The target is the Activator of Hsp90 ATPase homologue 1/2-like C-terminal domain-containing protein from Streptomyces.

Target sequence: MSGSIEQGTSQTHGNTHILHFLVRLPRRMEDVWAAVATPEGLGGWFTAVDVLEPRLDGAVALRDVGAGRVTAWDVDRVAEYTLGDGGRIRFHLERGGDDSCVLRFTHEFQGERESEAGWRARFEQLTARLESPRSPSGSAPQDLSGQEPVEPLPGQFT

Starting minibinder sequence: MSEEEYYERYFRPFRAELIYIADKFGPDAAEEIKKFERKWYEESGDPRTLEKFDRYMKGLISFIRRRARR

All structures and effects on binding described here are computational predictions, not measurements.

## Candidate 1: position 14

The binder receives arginine in place of Phe14, a first-helix residue that rests against target Arg104. This candidate scores far below the starting design, which remains the current lead. No reliable binding pose is predicted, possibly because the new positive charge is repelled by Arg104.

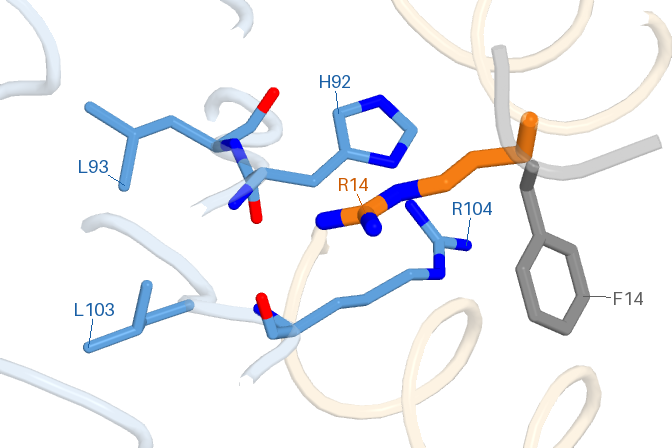
Arginine in place of Phe14, overlaid on the earlier pose near target His92 and Arg104, with the old side chain gray, the new one orange and target residues blue. Only one of the repeated predictions is pictured each time, with dashes for its possible hydrogen bonds; only those that persist from model to model count as bonds in the text.

## Candidate 2: positions 6 and 37

Asparagine in place of Tyr6 is paired with glutamine in place of Glu37. Tyr6 has no consistent target contact, whereas Glu37, in the second helix, hydrogen-bonds to target His20, lies against Leu22 and forms a salt bridge with Arg104. The pair ranks much lower than the current lead, and its placement is uncertain. Neutralizing the salt bridge may contribute, but the two effects cannot be separated.

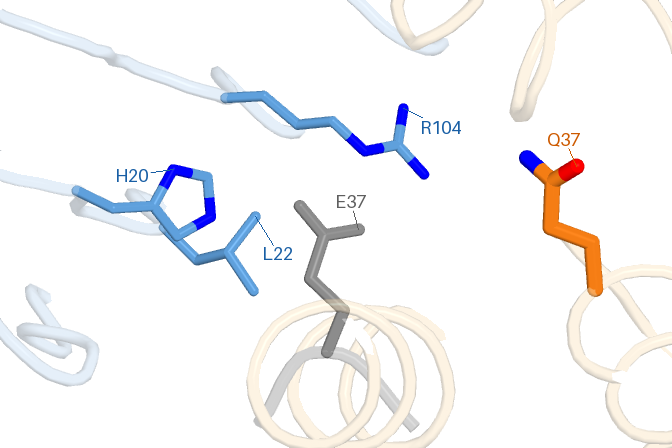
Glutamine in place of Glu37, overlaid on the earlier pose beside target His20, Leu22 and Arg104.

## Candidate 3: position 6

The sole substitution is leucine in place of Tyr6, which has no regular partner on the target. The candidate scores far below the current lead and lacks a dependable pose. The starting contacts do not explain this sensitivity.

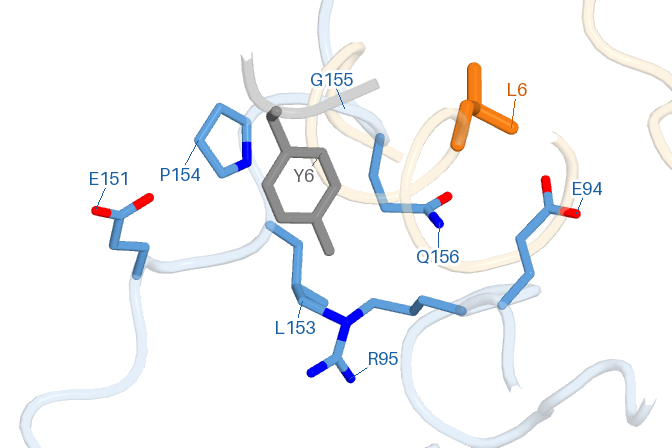
Leucine in place of Tyr6, overlaid on the earlier pose near target Glu94 and Arg95.

## Candidate 4: position 25

This candidate has glutamate in place of Phe25, whose ring closes the first helix against target His13, Thr16 and Ile18. It ranks far lower than the current lead, with no well-defined complex. A carboxylate is probably a poor replacement for a ring covering this partly nonpolar patch.

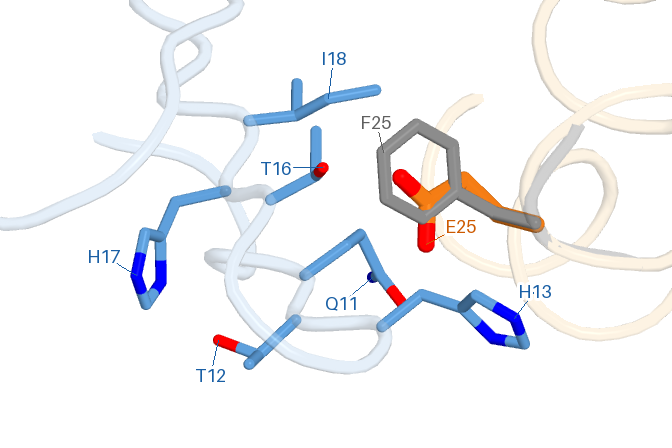
Glutamate in place of Phe25, overlaid on the earlier pose by target His13, Thr16 and Ile18.

## Candidate 5: positions 16 and 44

Glutamate in place of Ala16 accompanies asparagine in place of Ser44. Ala16 makes no sustained target contact, and Ser44, at the end of the second helix, only grazes target Arg24. The candidate scores above the starting design and becomes the current lead, carrying both substitutions forward.

Glu16 also lacks a steady partner, while Asn44 meets target Ile5 and hydrogen-bonds through its backbone to Arg24. Binder Tyr6, Arg9 and Tyr10 gain hydrogen bonds to target Glu94, His92 and Arg104, respectively, although Tyr20 and Ile21 lose some packing. The binder may be seated better, but neither substitution can be credited alone.

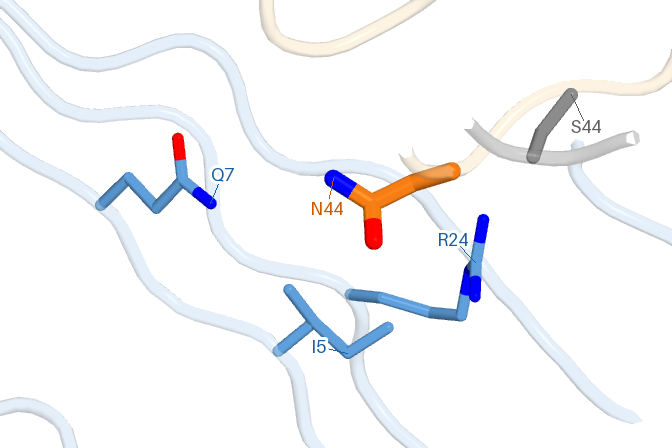
Asparagine in place of Ser44, with target Ile5, Gln7 and Arg24.

## Candidate 6: position 13

Asparagine in place of Pro13 alters a first-helix residue that lies on target Val78 and His92 and hydrogen-bonds through its backbone to Arg90. Ranking higher than the current lead, this candidate replaces it and is the basis for what follows.

Asn13 keeps those contacts and adds a hydrogen bond to target Asp74. Binder Tyr6 now engages target Met29 and Arg95, while the first-helix hydrogen bonds gained in candidate 5 disappear. The benefit plausibly comes from an amide that can donate a hydrogen bond, and perhaps from relieving the strain of a mid-helix proline.

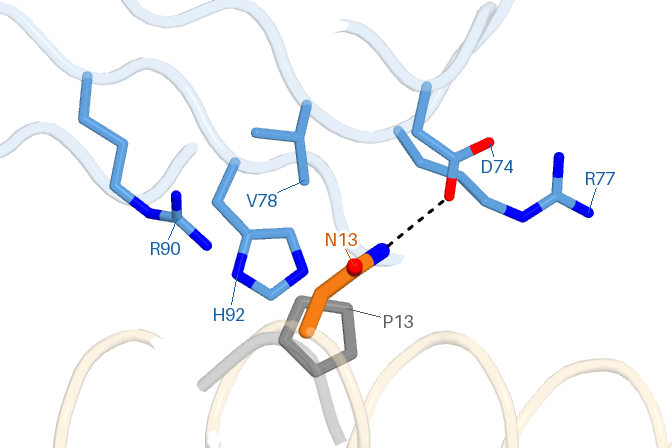
Asparagine in place of Pro13, with target Asp74, Val78, Arg90 and His92.

## Candidate 7: position 40

The second helix carries phenylalanine in place of Trp40, which covers target Gln7, Leu22 and Val102. The result scores far below the current lead. Phe40 still reaches Leu22 and Val102 and trades Gln7 for Glu6. Among other shifts, binder Tyr10 loses its packing on target Arg104, and binder Tyr41 its hydrogen bond to that residue. The larger indole probably fills this site in a way that also positions its neighbors.

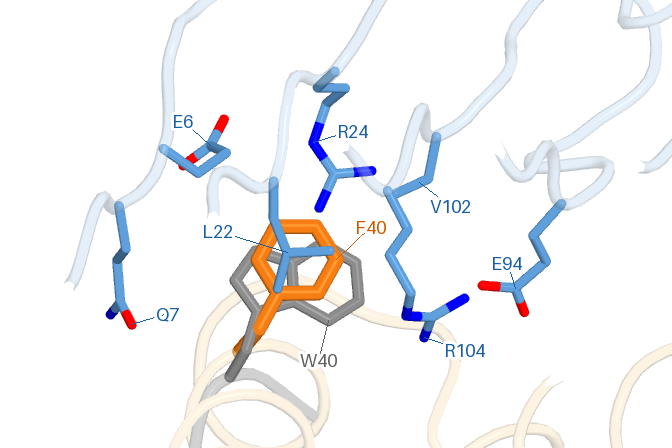
Phenylalanine in place of Trp40, with target Glu6, Gln7, Leu22 and Val102.

## Candidate 8: position 20

Arginine is introduced in place of Tyr20, a first-helix residue that packs against target Arg88 and Glu108 and hydrogen-bonds to the latter. The candidate ranks much lower than the current lead. Arg20 forms a salt bridge with target Glu80 but sits close to Arg88 and Arg90, and binder Asn13 loses contact with target Arg90 and His92. Repulsion among the arginines likely outweighs the new ion pair.

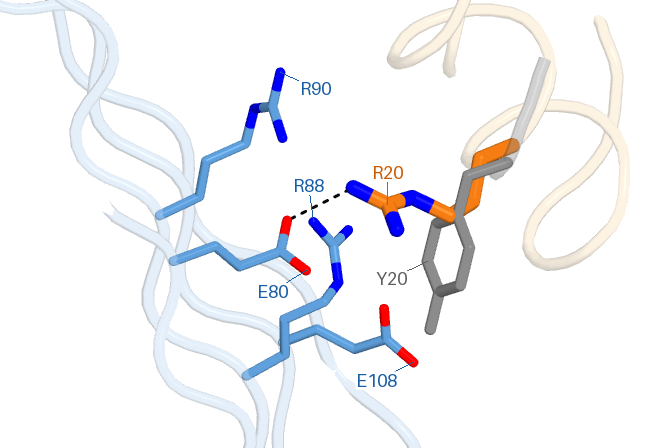
Arginine in place of Tyr20, with target Glu80, Arg88, Arg90 and Glu108.

## Candidate 9: position 40

Valine in place of Trp40 changes the residue lying across target Gln7, Leu22 and Val102. It scores well below the current lead, and no convincing pose emerges. Valine is nonpolar but presumably too short to span the site, and its branched shape is less suited to a helix.

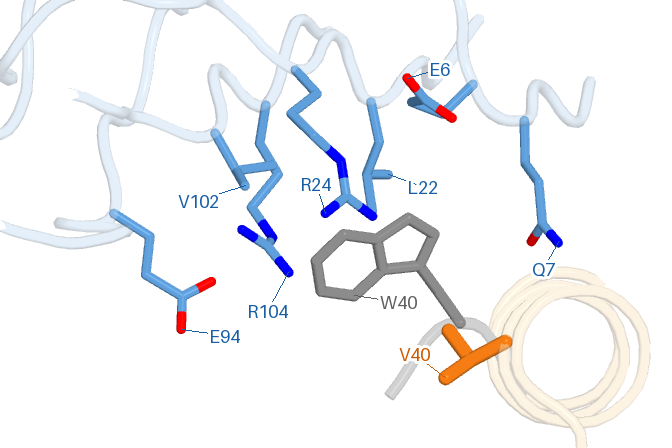
Valine in place of Trp40, overlaid on the earlier pose near target Gln7, Leu22 and Val102.

## Candidate 10: position 20

Phenylalanine in place of Tyr20 removes the hydroxyl from a side chain that contacts target Arg88 and hydrogen-bonds to Glu108. The candidate ranks about level with the current lead and is not adopted. Phe20 stays against Arg88 but no longer touches Glu108, suggesting that the ring matters more than the hydrogen bond.

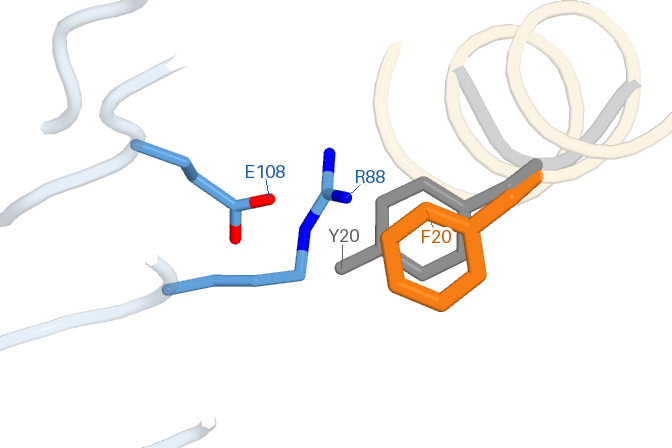
Phenylalanine in place of Tyr20, with target Arg88 and Glu108.

## Candidate 11: positions 25 and 40

Leucine in place of Phe25 is combined with aspartate in place of Trp40. In the current lead, Phe25 contacts target His13, Thr16, Ile18 and Glu108, and Trp40 contacts Gln7, Leu22 and Val102. The combination scores far below the lead and cannot be placed with confidence. Aspartate beside nonpolar Leu22 and Val102 could be enough to explain this, so the effect of Leu25 remains unknown.

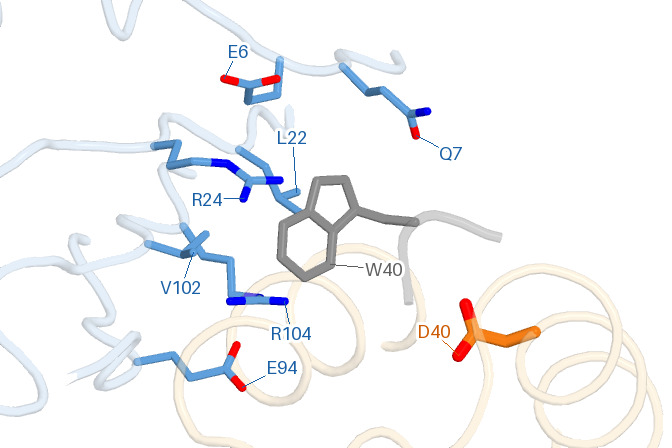
Aspartate in place of Trp40, overlaid on the earlier pose near target Gln7, Leu22 and Val102.

## Candidate 12: position 41

Here the binder has glutamine in place of Tyr41, a second-helix residue that leans on target Glu94 and hydrogen-bonds to both Glu94 and Arg104. This ranks far lower than the current lead, leaving the binding mode unresolved. Glutamine can form hydrogen bonds too, so the reach and rigidity of tyrosine may be what is missing.

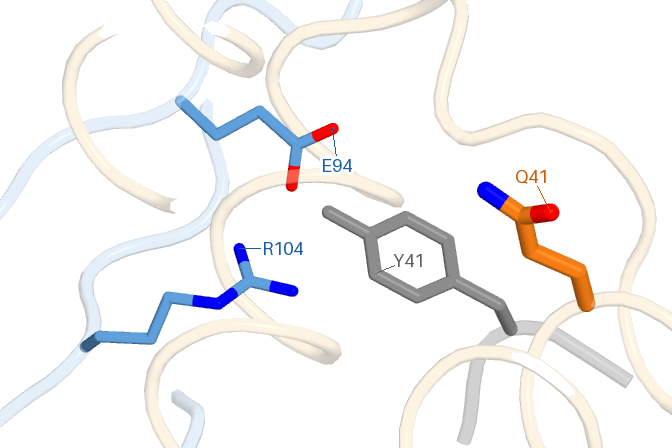
Glutamine in place of Tyr41, overlaid on the earlier pose beside target Glu94 and Arg104.

## Candidate 13: position 20

Tryptophan in place of Tyr20 enlarges the ring that meets target Arg88 and Glu108. The candidate scores below the current lead. Trp20 packs against both residues without the hydrogen bond to Glu108. Because phenylalanine gives up that bond at no evident cost, the bulk or shape of the indole is the likelier cause.

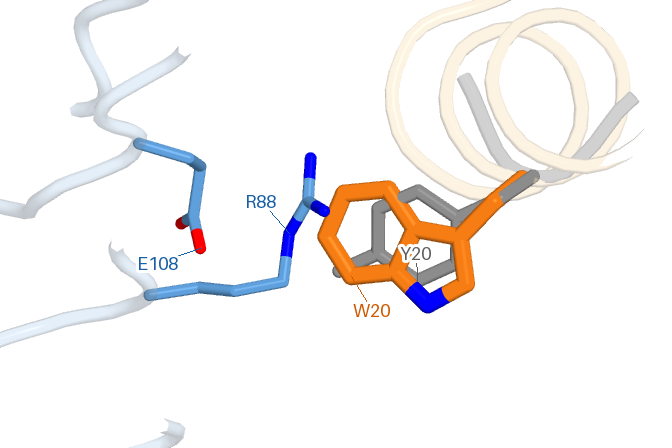
Tryptophan in place of Tyr20, with target Arg88 and Glu108.

## Candidate 14: position 29

Near the start of the second helix, the binder takes leucine in place of Ala29, whose backbone hydrogen-bonds to target Gln11. The candidate ranks much lower than the current lead, and its pose is unreliable. The backbone approaches the target closely here, which may leave little room for a larger side chain.

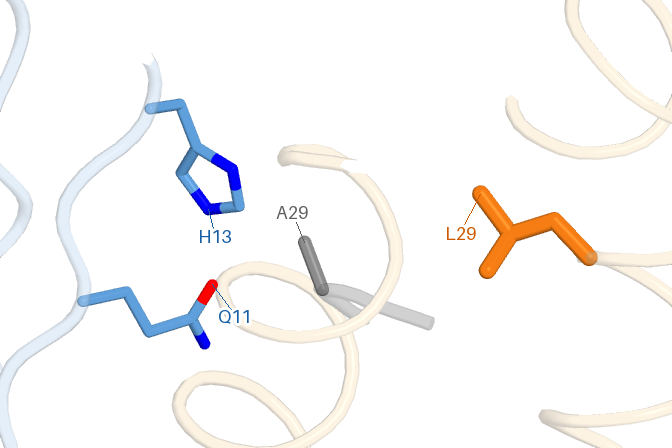
Leucine in place of Ala29, overlaid on the earlier pose by target Gln11 and His13.

## Candidate 15: positions 33 and 37

Tyrosine in place of Ile33 comes with leucine in place of Glu37. Ile33 rests on target His20, while Glu37 hydrogen-bonds to His20, touches Leu22 and pairs with Arg104. Together the substitutions score far below the current lead.

Tyr33 still contacts His20, and Leu37 packs against Leu22 and Arg104, but the hydrogen bond and salt bridge are gone. Binder Phe36 also loses contact with His20. As in candidate 2, the missing acid is a plausible cause, though crowding by Tyr33 cannot be excluded.

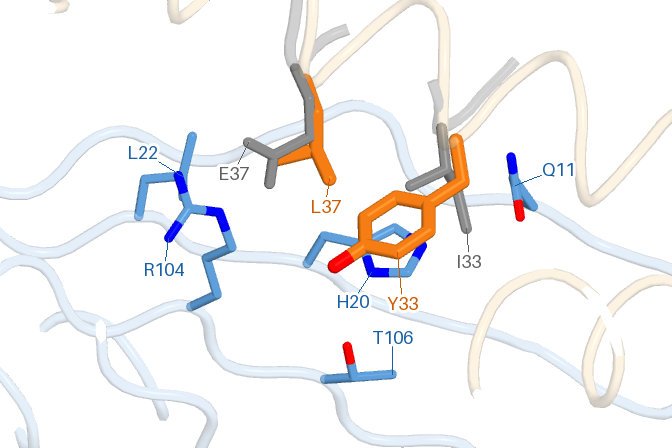
Tyrosine in place of Ile33 and leucine in place of Glu37, with target His20, Leu22 and Arg104.

## Candidate 16: positions 10 and 20

The first helix carries leucine in place of Tyr10 and arginine in place of Tyr20. Tyr10 lies along target His92, Leu93, Glu94 and Arg104, hydrogen-bonding to the last, and Tyr20 contacts Arg88 and Glu108. The candidate ranks far lower than the current lead and yields no credible pose. Arg20 is already very costly alone, so the part played by Leu10 is unclear.

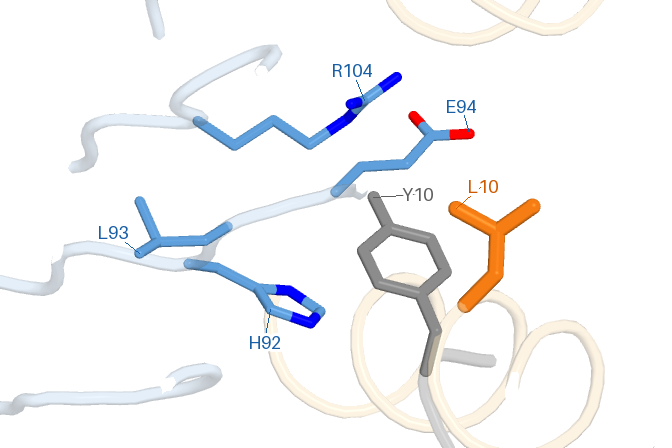
Leucine in place of Tyr10, overlaid on the earlier pose near target His92, Leu93, Glu94 and Arg104.

## Candidate 17: position 32

Glycine in place of Glu32 removes a second-helix side chain that lies against target Gln11. It scores below the current lead. Gly32 makes only marginal contact with Gln11, and binder Glu43 loses its hydrogen bond to target Gln7. Reduced packing and a more flexible helix could both contribute.

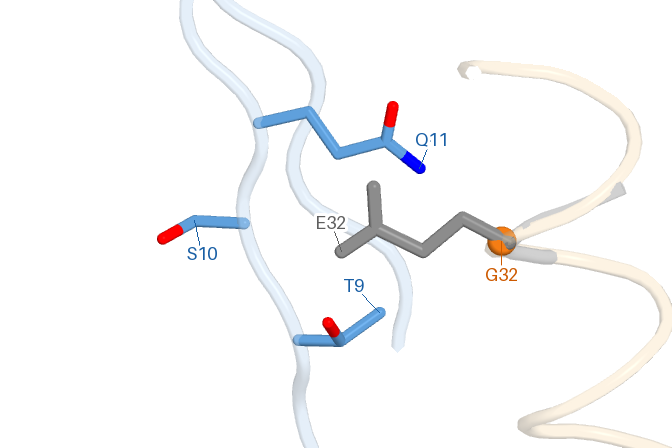
Glycine in place of Glu32, with target Thr9, Ser10 and Gln11.

## Candidate 18: position 25

This candidate has tryptophan in place of Phe25, which sits on target His13, Thr16, Ile18 and Glu108. Its rank is essentially unchanged from that of the current lead, which is retained. Trp25 gives up His13, keeps the other contacts and adds a hydrogen bond to Glu108. The gain and loss may offset each other at a site that accepts either ring.

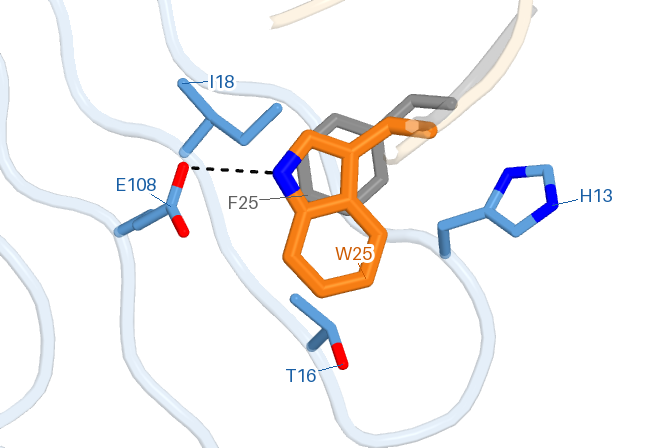
Tryptophan in place of Phe25, with target His13, Thr16, Ile18 and Glu108.

## Candidate 19: positions 14 and 20

Serine in place of Phe14 is joined by arginine in place of Tyr20. In the current lead, Phe14 only brushes target His92, and Tyr20 engages Arg88 and Glu108. The candidate scores below the lead, though by less than with Arg20 alone.

Ser14 likewise just skims His92, and Arg20 again pairs with target Glu80 while close to Arg88 and Arg90, where repulsion is likely. The contacts do not explain the milder loss. It does suggest that the difficulty in candidate 1 lies more with introducing arginine than with removing the ring.

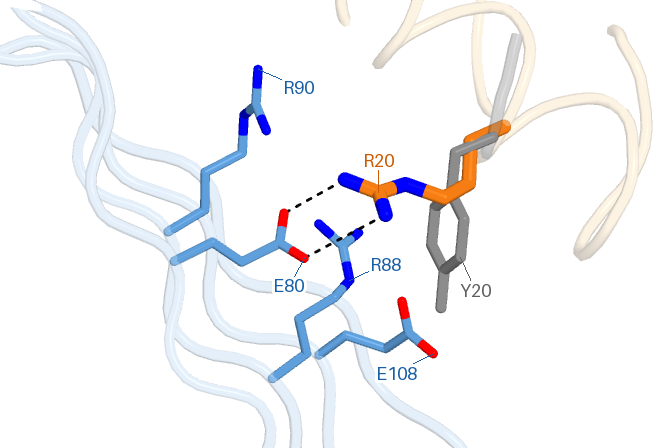
Arginine in place of Tyr20, with target Glu80, Arg88, Arg90 and Glu108.

## Final design and target preferences

The best design is candidate 6, with asparagine in place of Pro13, glutamate in place of Ala16 and asparagine in place of Ser44. It ranks far higher than the starting design, and its interface is predicted with confidence, although neither Glu16 nor Asn44 makes a steady target contact in it.

Final sequence: MSEEEYYERYFRNFREELIYIADKFGPDAAEEIKKFERKWYEENGDPRTLEKFDRYMKGLISFIRRRARR

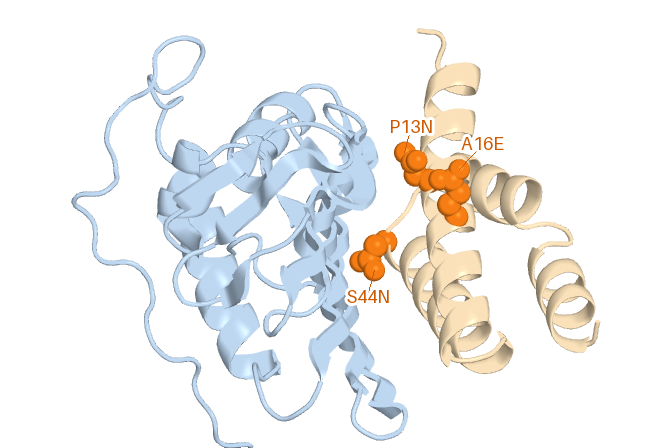
The final complex, with the target pale blue, the binder pale orange and side chains that differ from the start as orange spheres.

The predictions favor two helices laid across the target's strands, with aromatic side chains supported by well-placed polar groups. On the binder's first helix, they prefer tyrosine at 6, near target Met29 and Arg95, and asparagine at 13, within reach of Asp74. Position 20 suits tyrosine or phenylalanine against target Arg88, and position 25 suits phenylalanine or tryptophan over Thr16 and Ile18.

On the second helix, they favor a small residue at 29 and a side chain at 32 that reaches target Gln11. They also favor tryptophan at 40, over target Leu22 and Val102, and tyrosine at 41, bridging Glu94 and Arg104. Binder Tyr10 and Glu37 engage Arg104 as well and appear worth keeping, though neither is tested alone. Binder Glu17 and Lys24, which form salt bridges, and Phe36, which packs broadly, are untested.

The predictions disfavor arginine at binder positions 14 and 20, both near target arginines, as well as tryptophan at 20, glutamate at 25, leucine at 29, glycine at 32 and smaller replacements for Tyr6, Trp40 or Tyr41.